The target is a bacterial protein of the DUF3842 family.

Target sequence: MKILIIDAQGGGMGRQLVTSVKKEFPQAEVGAVGTNSLATSNMLKAGADYAATGENAVLVGCRRSDVIIGPVGIAIADSMHGEITPAMAAAVGQSNAKKLLIPMNQCGNVIVGVKNTSMSYMIEAVTGQLREYVKGYVF

Starting nanobody, numbered sequentially along the chain: QVQLVESGGGLVQAGGSLRLSCAASGSDLSKMLTGWYRQAPGKQRELVAAIISANDSNYADSVKGRFTLSRDNAKNTVYLQMNSLKPEDTAVYYCNVKRYGEYWGQGTQVTVSS

Predicted structure:
Amino acid sequence: MKILIIDAQGGGMGRQLVTSVKKEFPQAEVGAVGTNSLATSNMLKAGADYAATGENAVLVGCRRSDVIIGPVGIAIADSMHGEITPAMAAAVGQSNAKKLLIPMNQCGNVIVGVKNTSMSYMIEAVTGQLREYVKGYVF
Amino acid sequence: QVQLVESGGGLVQAGGSLRLSCAASGSDLSKMLTGWYRQAPGKQRELVAAIISANDSNYADSVKGRFTLSRDNAKNTVYLQMNSLKPEDTAVYYCNVKRYGEYWGQGTQVTVSS
Repeated sequence: MKILIIDAQGGGMGRQLVTSVKKEFPQAEVGAVGTNSLATSNMLKAGADYAATGENAVLVGCRRSDVIIGPVGIAIADSMHGEITPAMAAAVGQSNAKKLLIPMNQCGNVIVGVKNTSMSYMIEAVTGQLREYVKGYVF
Repeated sequence: QVQLVESGGGLVQAGGSLRLSCAASGSDLSKMLTGWYRQAPGKQRELVAAIISANDSNYADSVKGRFTLSRDNAKNTVYLQMNSLKPEDTAVYYCNVKRYGEYWGQGTQVTVSS
């Protein structure tokens, strides 16, 4: 099972995702792609099995992964202060991978219908979805 | 290369218990998706039990409450404790691991007599 975590800016969400996913799913291959070197470095330090930076790494990673995880902005062109290029957003959206996108109310984007946006809640929700995915992967 | 060796099968009367072992070499089982499958004569191979995450395992409905997975990381071994065995549990039991590929053991026969 190949999991791709994509993040931007400081990589804070990506770091927490890598930590939690590696802890709960040591059997998964976790790749991390940052839009910049700070985000990449933070995710690698958190225990990603490999890490890379930049647009082409996102494009390649999206083609090779079973699951893509990150802030919802990774699927929105020009989001995250311009760190998400149109090509990156398209690659995420067009991938056959399962997308687990964390809603964030930043930069004028509001994801309606979300009750709890705390980081700890969202990370637990991601690991819950991964458990259901793994059940389907083994069956 | 990952190699898997199952052991612990045999003949047992209904209601009895067996413990299957799957010892691995060439890879760390704690970093792989690990499970047990079984195949009865004339039937398709089916999942019995799998380790889903560090803290969770999934069981086929037919074995829930009777079978238990455990792992000994120091021995790089996964166990299937089978209690309250029924004739319907008669099959060849296979250890399976997945990460970058899928690997199977040779199988161990479990026969449950009435």

Every structure and binding effect here is a computed estimate, not a measurement.

The first candidate combines S53→Y, N58→Y and Y100→N. In the binder's CDR2, S53 rests against target E24 and F25, and N58 against K135 and F139; in CDR3, Y100 hydrogen-bonds to target E29. Predicted affinity falls sharply, and the nanobody cannot be placed reliably. The new rings may crowd CDR2, but the three effects cannot be separated.

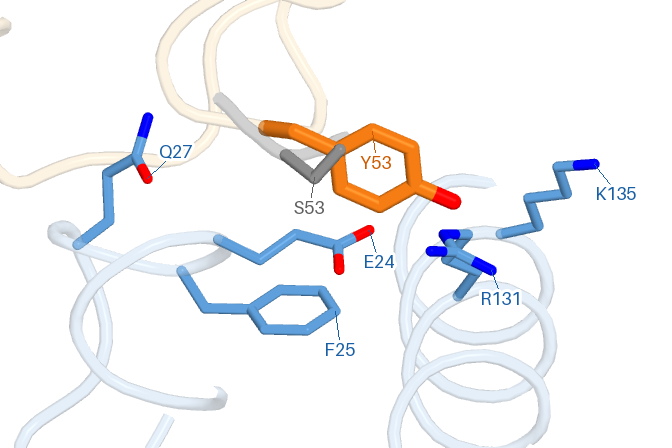
S53→Y near target E24, F25 and R131, with the old side chain gray, the new one orange and target residues blue. Each close-up shows one of several predicted models, with close polar atoms joined by dashes; some don't hold up in repeat predictions, and the text doesn't count them.

Next, S53→L accompanies Y100→N, replacing the serine beside target E24 and F25 and the tyrosine bonded to E29. This is expected to be a weaker binder, and its position is uncertain. Leucine may be too bulky at 53.

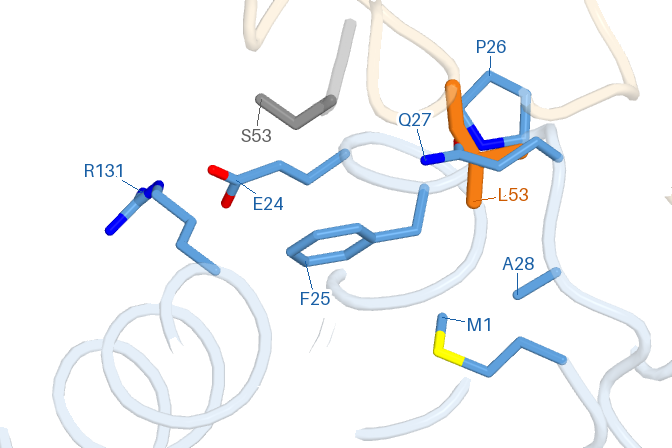
S53→L overlaid on the parent's pose, near target E24, F25 and Q27.

K31→L alters a CDR1 lysine that grazes target P26 and Q27, while Y100→D removes the ring lying against E29. Computed binding is essentially unchanged, and the parent sequence is kept. L31 settles against P26, and D100 makes no lasting contact. Either the E29 hydrogen bond matters little, or the new nonpolar contact offsets its loss.

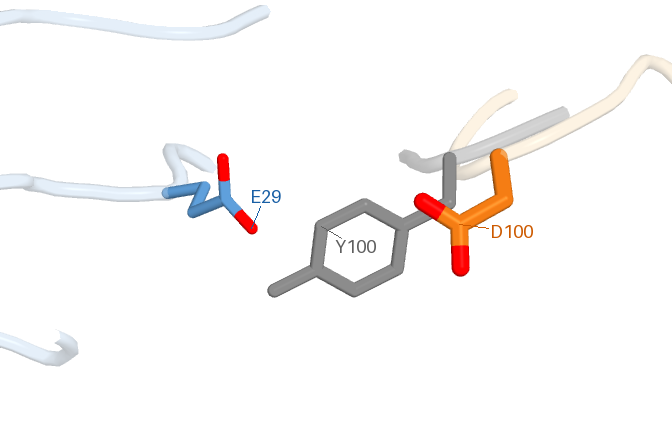
Y100→D beside target E29.

R99→T replaces a CDR3 arginine that forms a salt bridge with target D49, close to the like-charged K22. The predicted loss is large, and no dependable pose remains. Threonine is short and neutral, so this single mutation suggests that reaching D49 is worth more than escaping repulsion from K22.

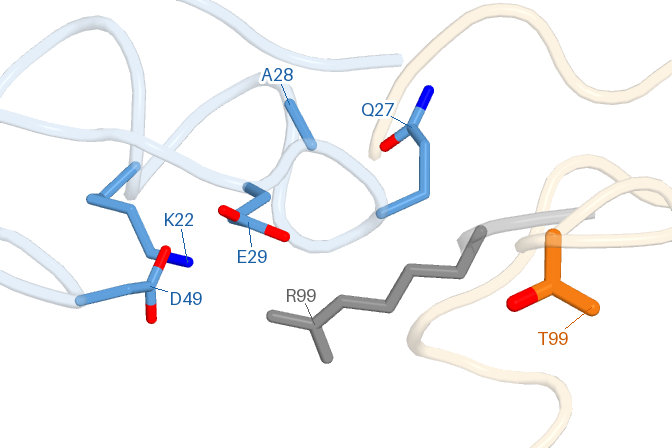
R99→T with target K22, E29 and D49.

S30→F, K31→R and L33→E all lie in CDR1. The old serine and lysine only brush target P26 and Q27, whereas L33 sits against Q27, Y137 and V138. Computed binding drops steeply, leaving the arrangement unclear. A charge beside the nonpolar V138 may be costly, though the other mutations could contribute.

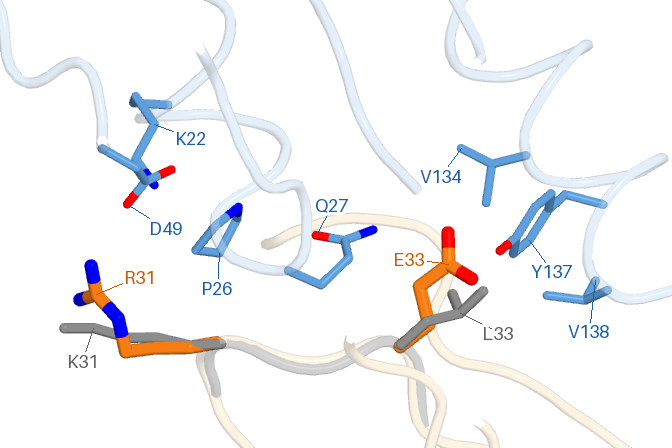
L33→E and K31→R overlaid on the parent's pose, near target P26, Q27, Y137 and V138.

A54→G acts on a CDR2 alanine that touches target E24 and shares a backbone-to-backbone hydrogen bond with it. The candidate is expected to be a much weaker binder and has no well-defined pose. Glycine can still make backbone bonds, so the likely costs are the missing methyl group and a floppier loop.

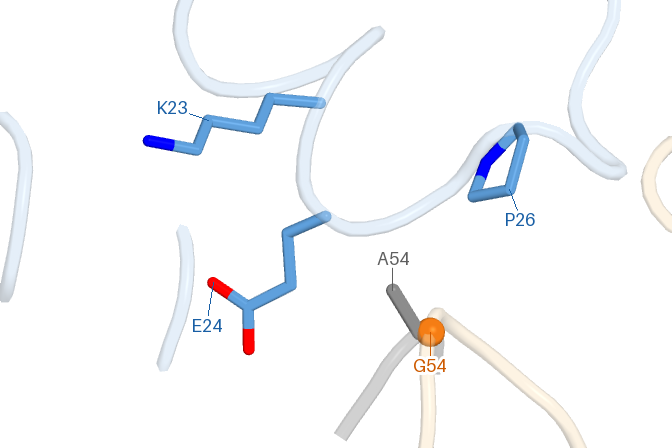
A54→G overlaid on the parent's pose, near target K23, E24 and P26.

S53→T, A54→L and N58→D together alter the CDR2 residues facing target E24, F25, K135 and F139. Predicted affinity falls, and the new contacts cannot be trusted. Enlarging both 53 and 54 may overfill the space beside E24.

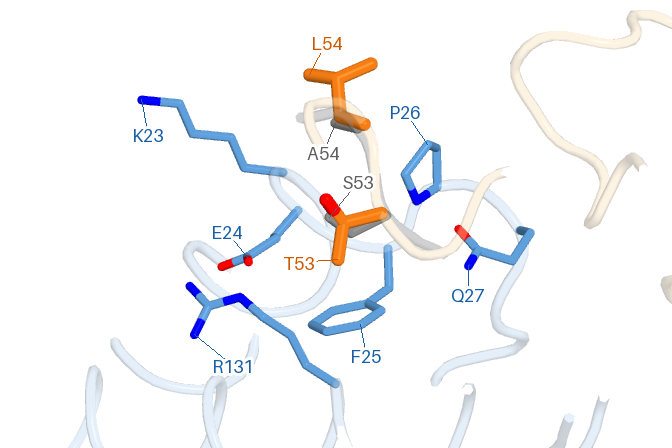
S53→T and A54→L near target E24, F25 and P26.

With S53→M, only the serine against target E24 and F25 changes. Computed binding goes down a long way, and the nanobody finds no clear placement. Even a flexible side chain appears not to fit, which points to a size limit at 53.

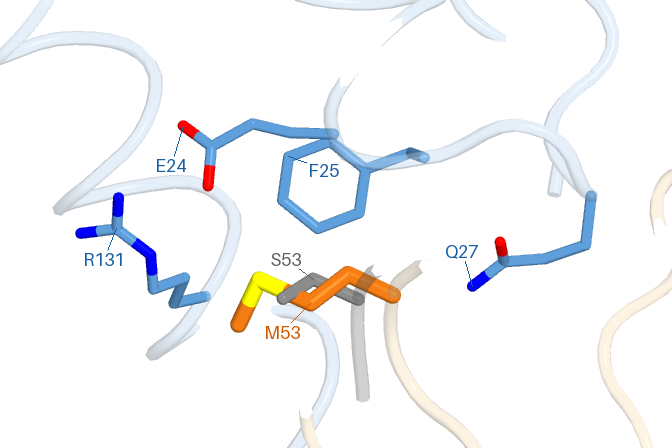
S53→M near target E24, F25 and R131.

Another candidate joins S53→L, N58→D and Y100→R, at sites touching target E24 and F25, K135 and F139, and E29, respectively. The result is a large predicted loss, with an unresolved pose. Arginine could in principle pair with E29, but any benefit is hidden, perhaps by bulk at 53.

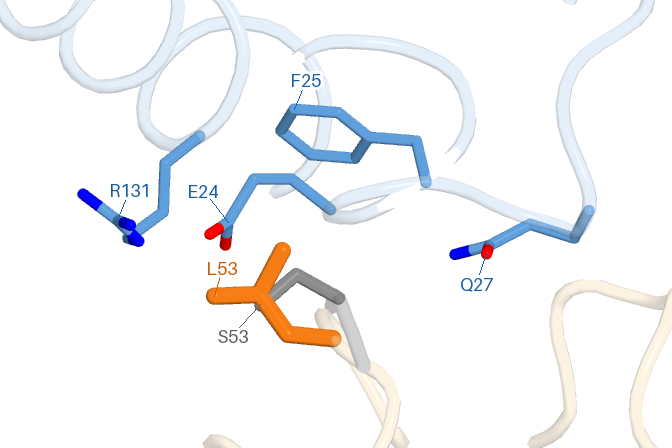
S53→L with target E24, F25, Q27 and R131.

I51→Y enlarges a CDR2 residue that hardly meets target Q27, and Y100→N replaces the hydrogen-bond partner of E29. Predicted affinity declines, and no reliable complex emerges. Position 51 usually points into a nanobody's own fold, so tyrosine may distort CDR2, although Y100→N could also matter.

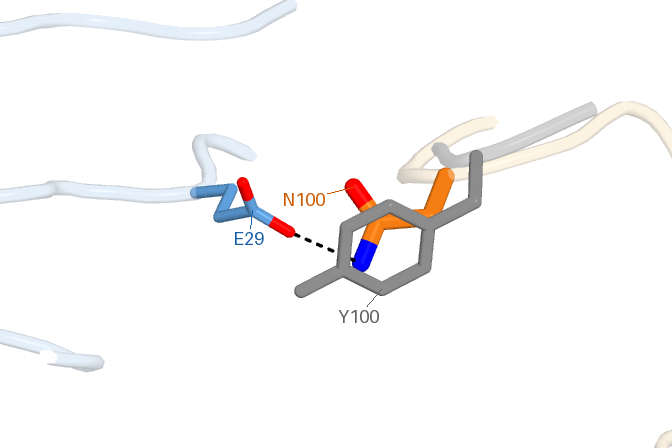
Y100→N beside target E29.

S30→H and M32→P change CDR1 residues that skim the target's P26–Q27 loop, and S53→K changes the serine beside E24 and F25. A much weaker binder is expected, with its orientation in doubt. Lysine again puts a long side chain at 53, and proline may restrict CDR1's shape.

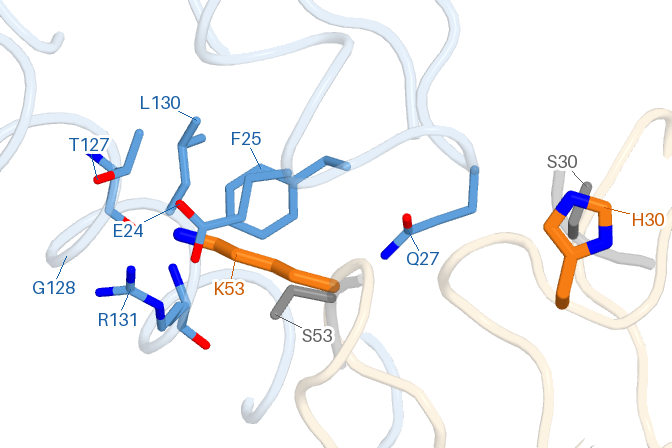
S53→K and S30→H overlaid on the parent's pose, with target E24, F25, Q27 and R131.

K31→I and K98→Y replace binder lysines that lightly touch the target, the first at P26 and Q27, the second, in CDR3, at Y137 and V138. Computed binding goes down markedly, with no trustworthy pose. Such marginal contacts do not explain the result.

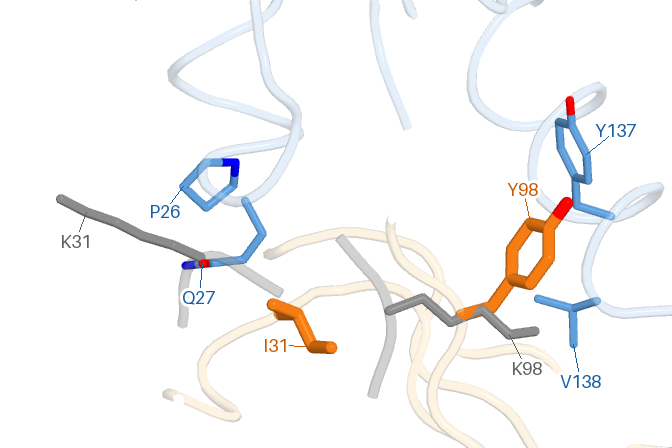
K98→Y and K31→I near target P26, Q27, Y137 and V138.

M32→S shortens a CDR1 methionine that makes only glancing contact with target Q27. There is a predicted loss, and the binding geometry becomes uncertain. The methionine may support its own loop, a role that interface contacts would not reveal.

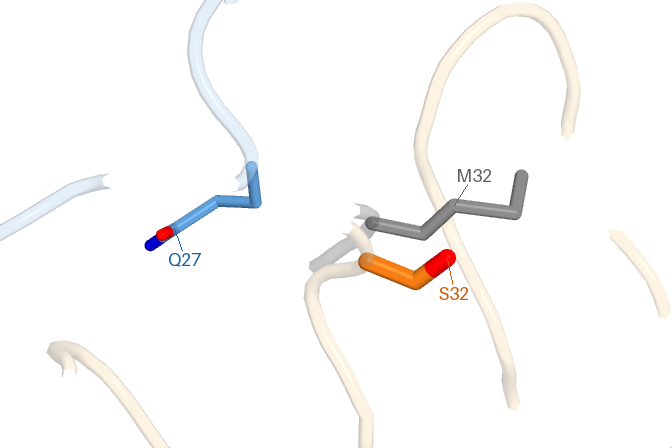
M32→S near target Q27.

S53→A and A54→V change the serine against target E24 and F25 and the alanine bonded to E24's backbone. Predicted affinity rises, and this candidate becomes the parent sequence. A53 lies against F25, while V54 keeps the backbone bond and touches both E24 and P26. Binder D56 gains a salt bridge with target R131, although L47 and N58 lose contact with F139, and Y100 loses its hydrogen bond to E29. Staying small at 53 while adding modest nonpolar bulk at 54 probably improves the fit, but neither mutation can be credited alone.

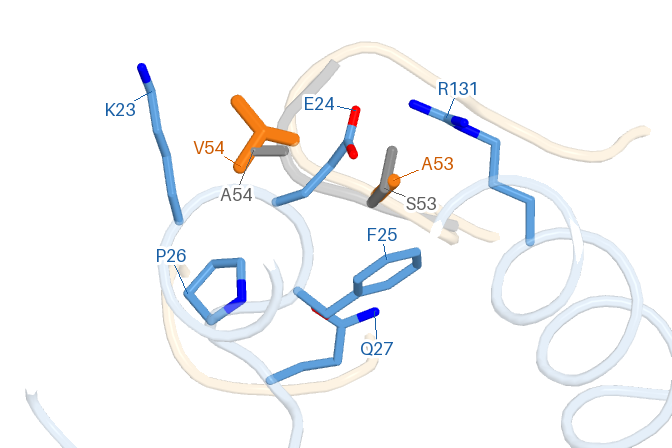
A54→V and S53→A with target E24, F25, P26 and R131.

On this parent, S30→I replaces the CDR1 serine that scarcely reaches target P26 and Q27. Computed binding goes up, and the mutation is carried forward. I30 now presses against P26, and covering the proline's nonpolar ring is the likely benefit. Phenylalanine and histidine appeared here only alongside other mutations, so their own effects are unknown.

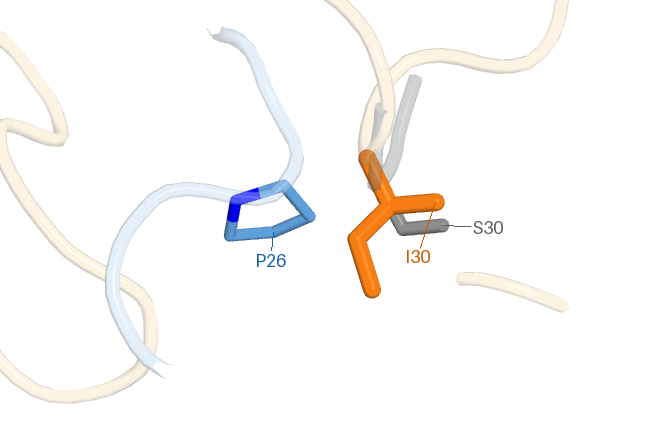
S30→I beside target P26.

The next candidate adds L33→Q, N58→D and Y59→A. In the parent, L33 touches target Q27, Y137 and V138, N58 touches K135, and Y59, also in CDR2, has no persistent contact. It is expected to be a stronger binder, and all three mutations are kept. Q33 retains Q27 and V138, D58 lies against F139, and A59 just reaches F139. Binder A50 gains contact with F139 and I52 with R131, while framework Y37 loses its hydrogen bond to V138's backbone and Y100 leaves E29. The nanobody may be settling differently against the target's C-terminus. No single mutation explains the gain, and N58→D also occurs in earlier predicted losses, each time with a larger residue at 53.

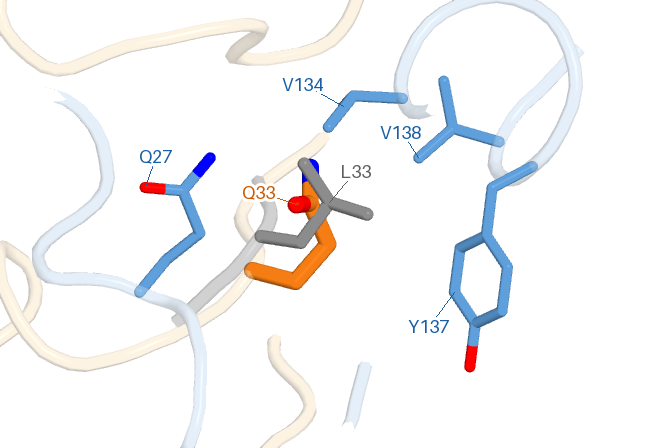
L33→Q with target Q27, V134, Y137 and V138.

This is the best design overall, with a confidently modelled interface and far stronger predicted binding than the start. It carries S30→I, L33→Q, S53→A, A54→V, N58→D and Y59→A.

Final sequence: QVQLVESGGGLVQAGGSLRLSCAASGSDLIKMQTGWYRQAPGKQRELVAAIIAVNDSDAADSVKGRFTLSRDNAKNTVYLQMNSLKPEDTAVYYCNVKRYGEYWGQGTQVTVSS

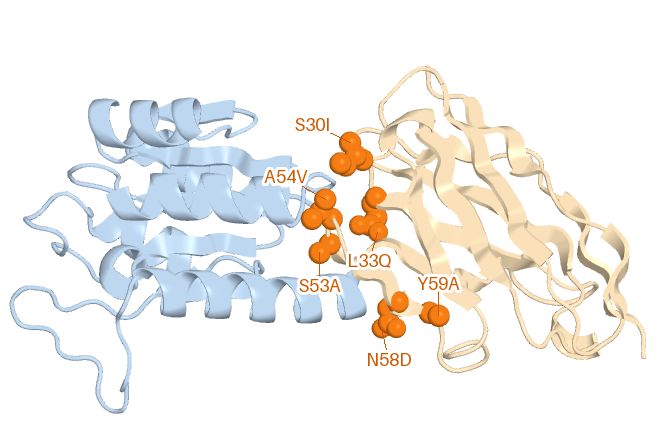
The whole final complex, with the target pale blue, the binder pale orange and side chains that differ from the start shown as orange spheres.

The predictions favor a binder that fits closely along the target's E24–Q27 stretch: isoleucine at 30 against P26, a very small residue at 53 against F25, and a compact nonpolar one such as valine at 54. Backbone hydrogen bonds from binder I52 to Q27 and V54 to E24 accompany this fit. The target's C-terminal region, from R131 to F139, is covered by nonpolar L47, A50 and I52, with Q33 and D58 also in contact. Charge pairing comes from binder R99 with target D49, and binder D56 with R131, whereas Y100's contact with E29 appears dispensable. The predictions argue against bulk at 53, glycine at 54, serine at 32 and giving up the arginine at 99, and, less certainly, against a negative charge at 33.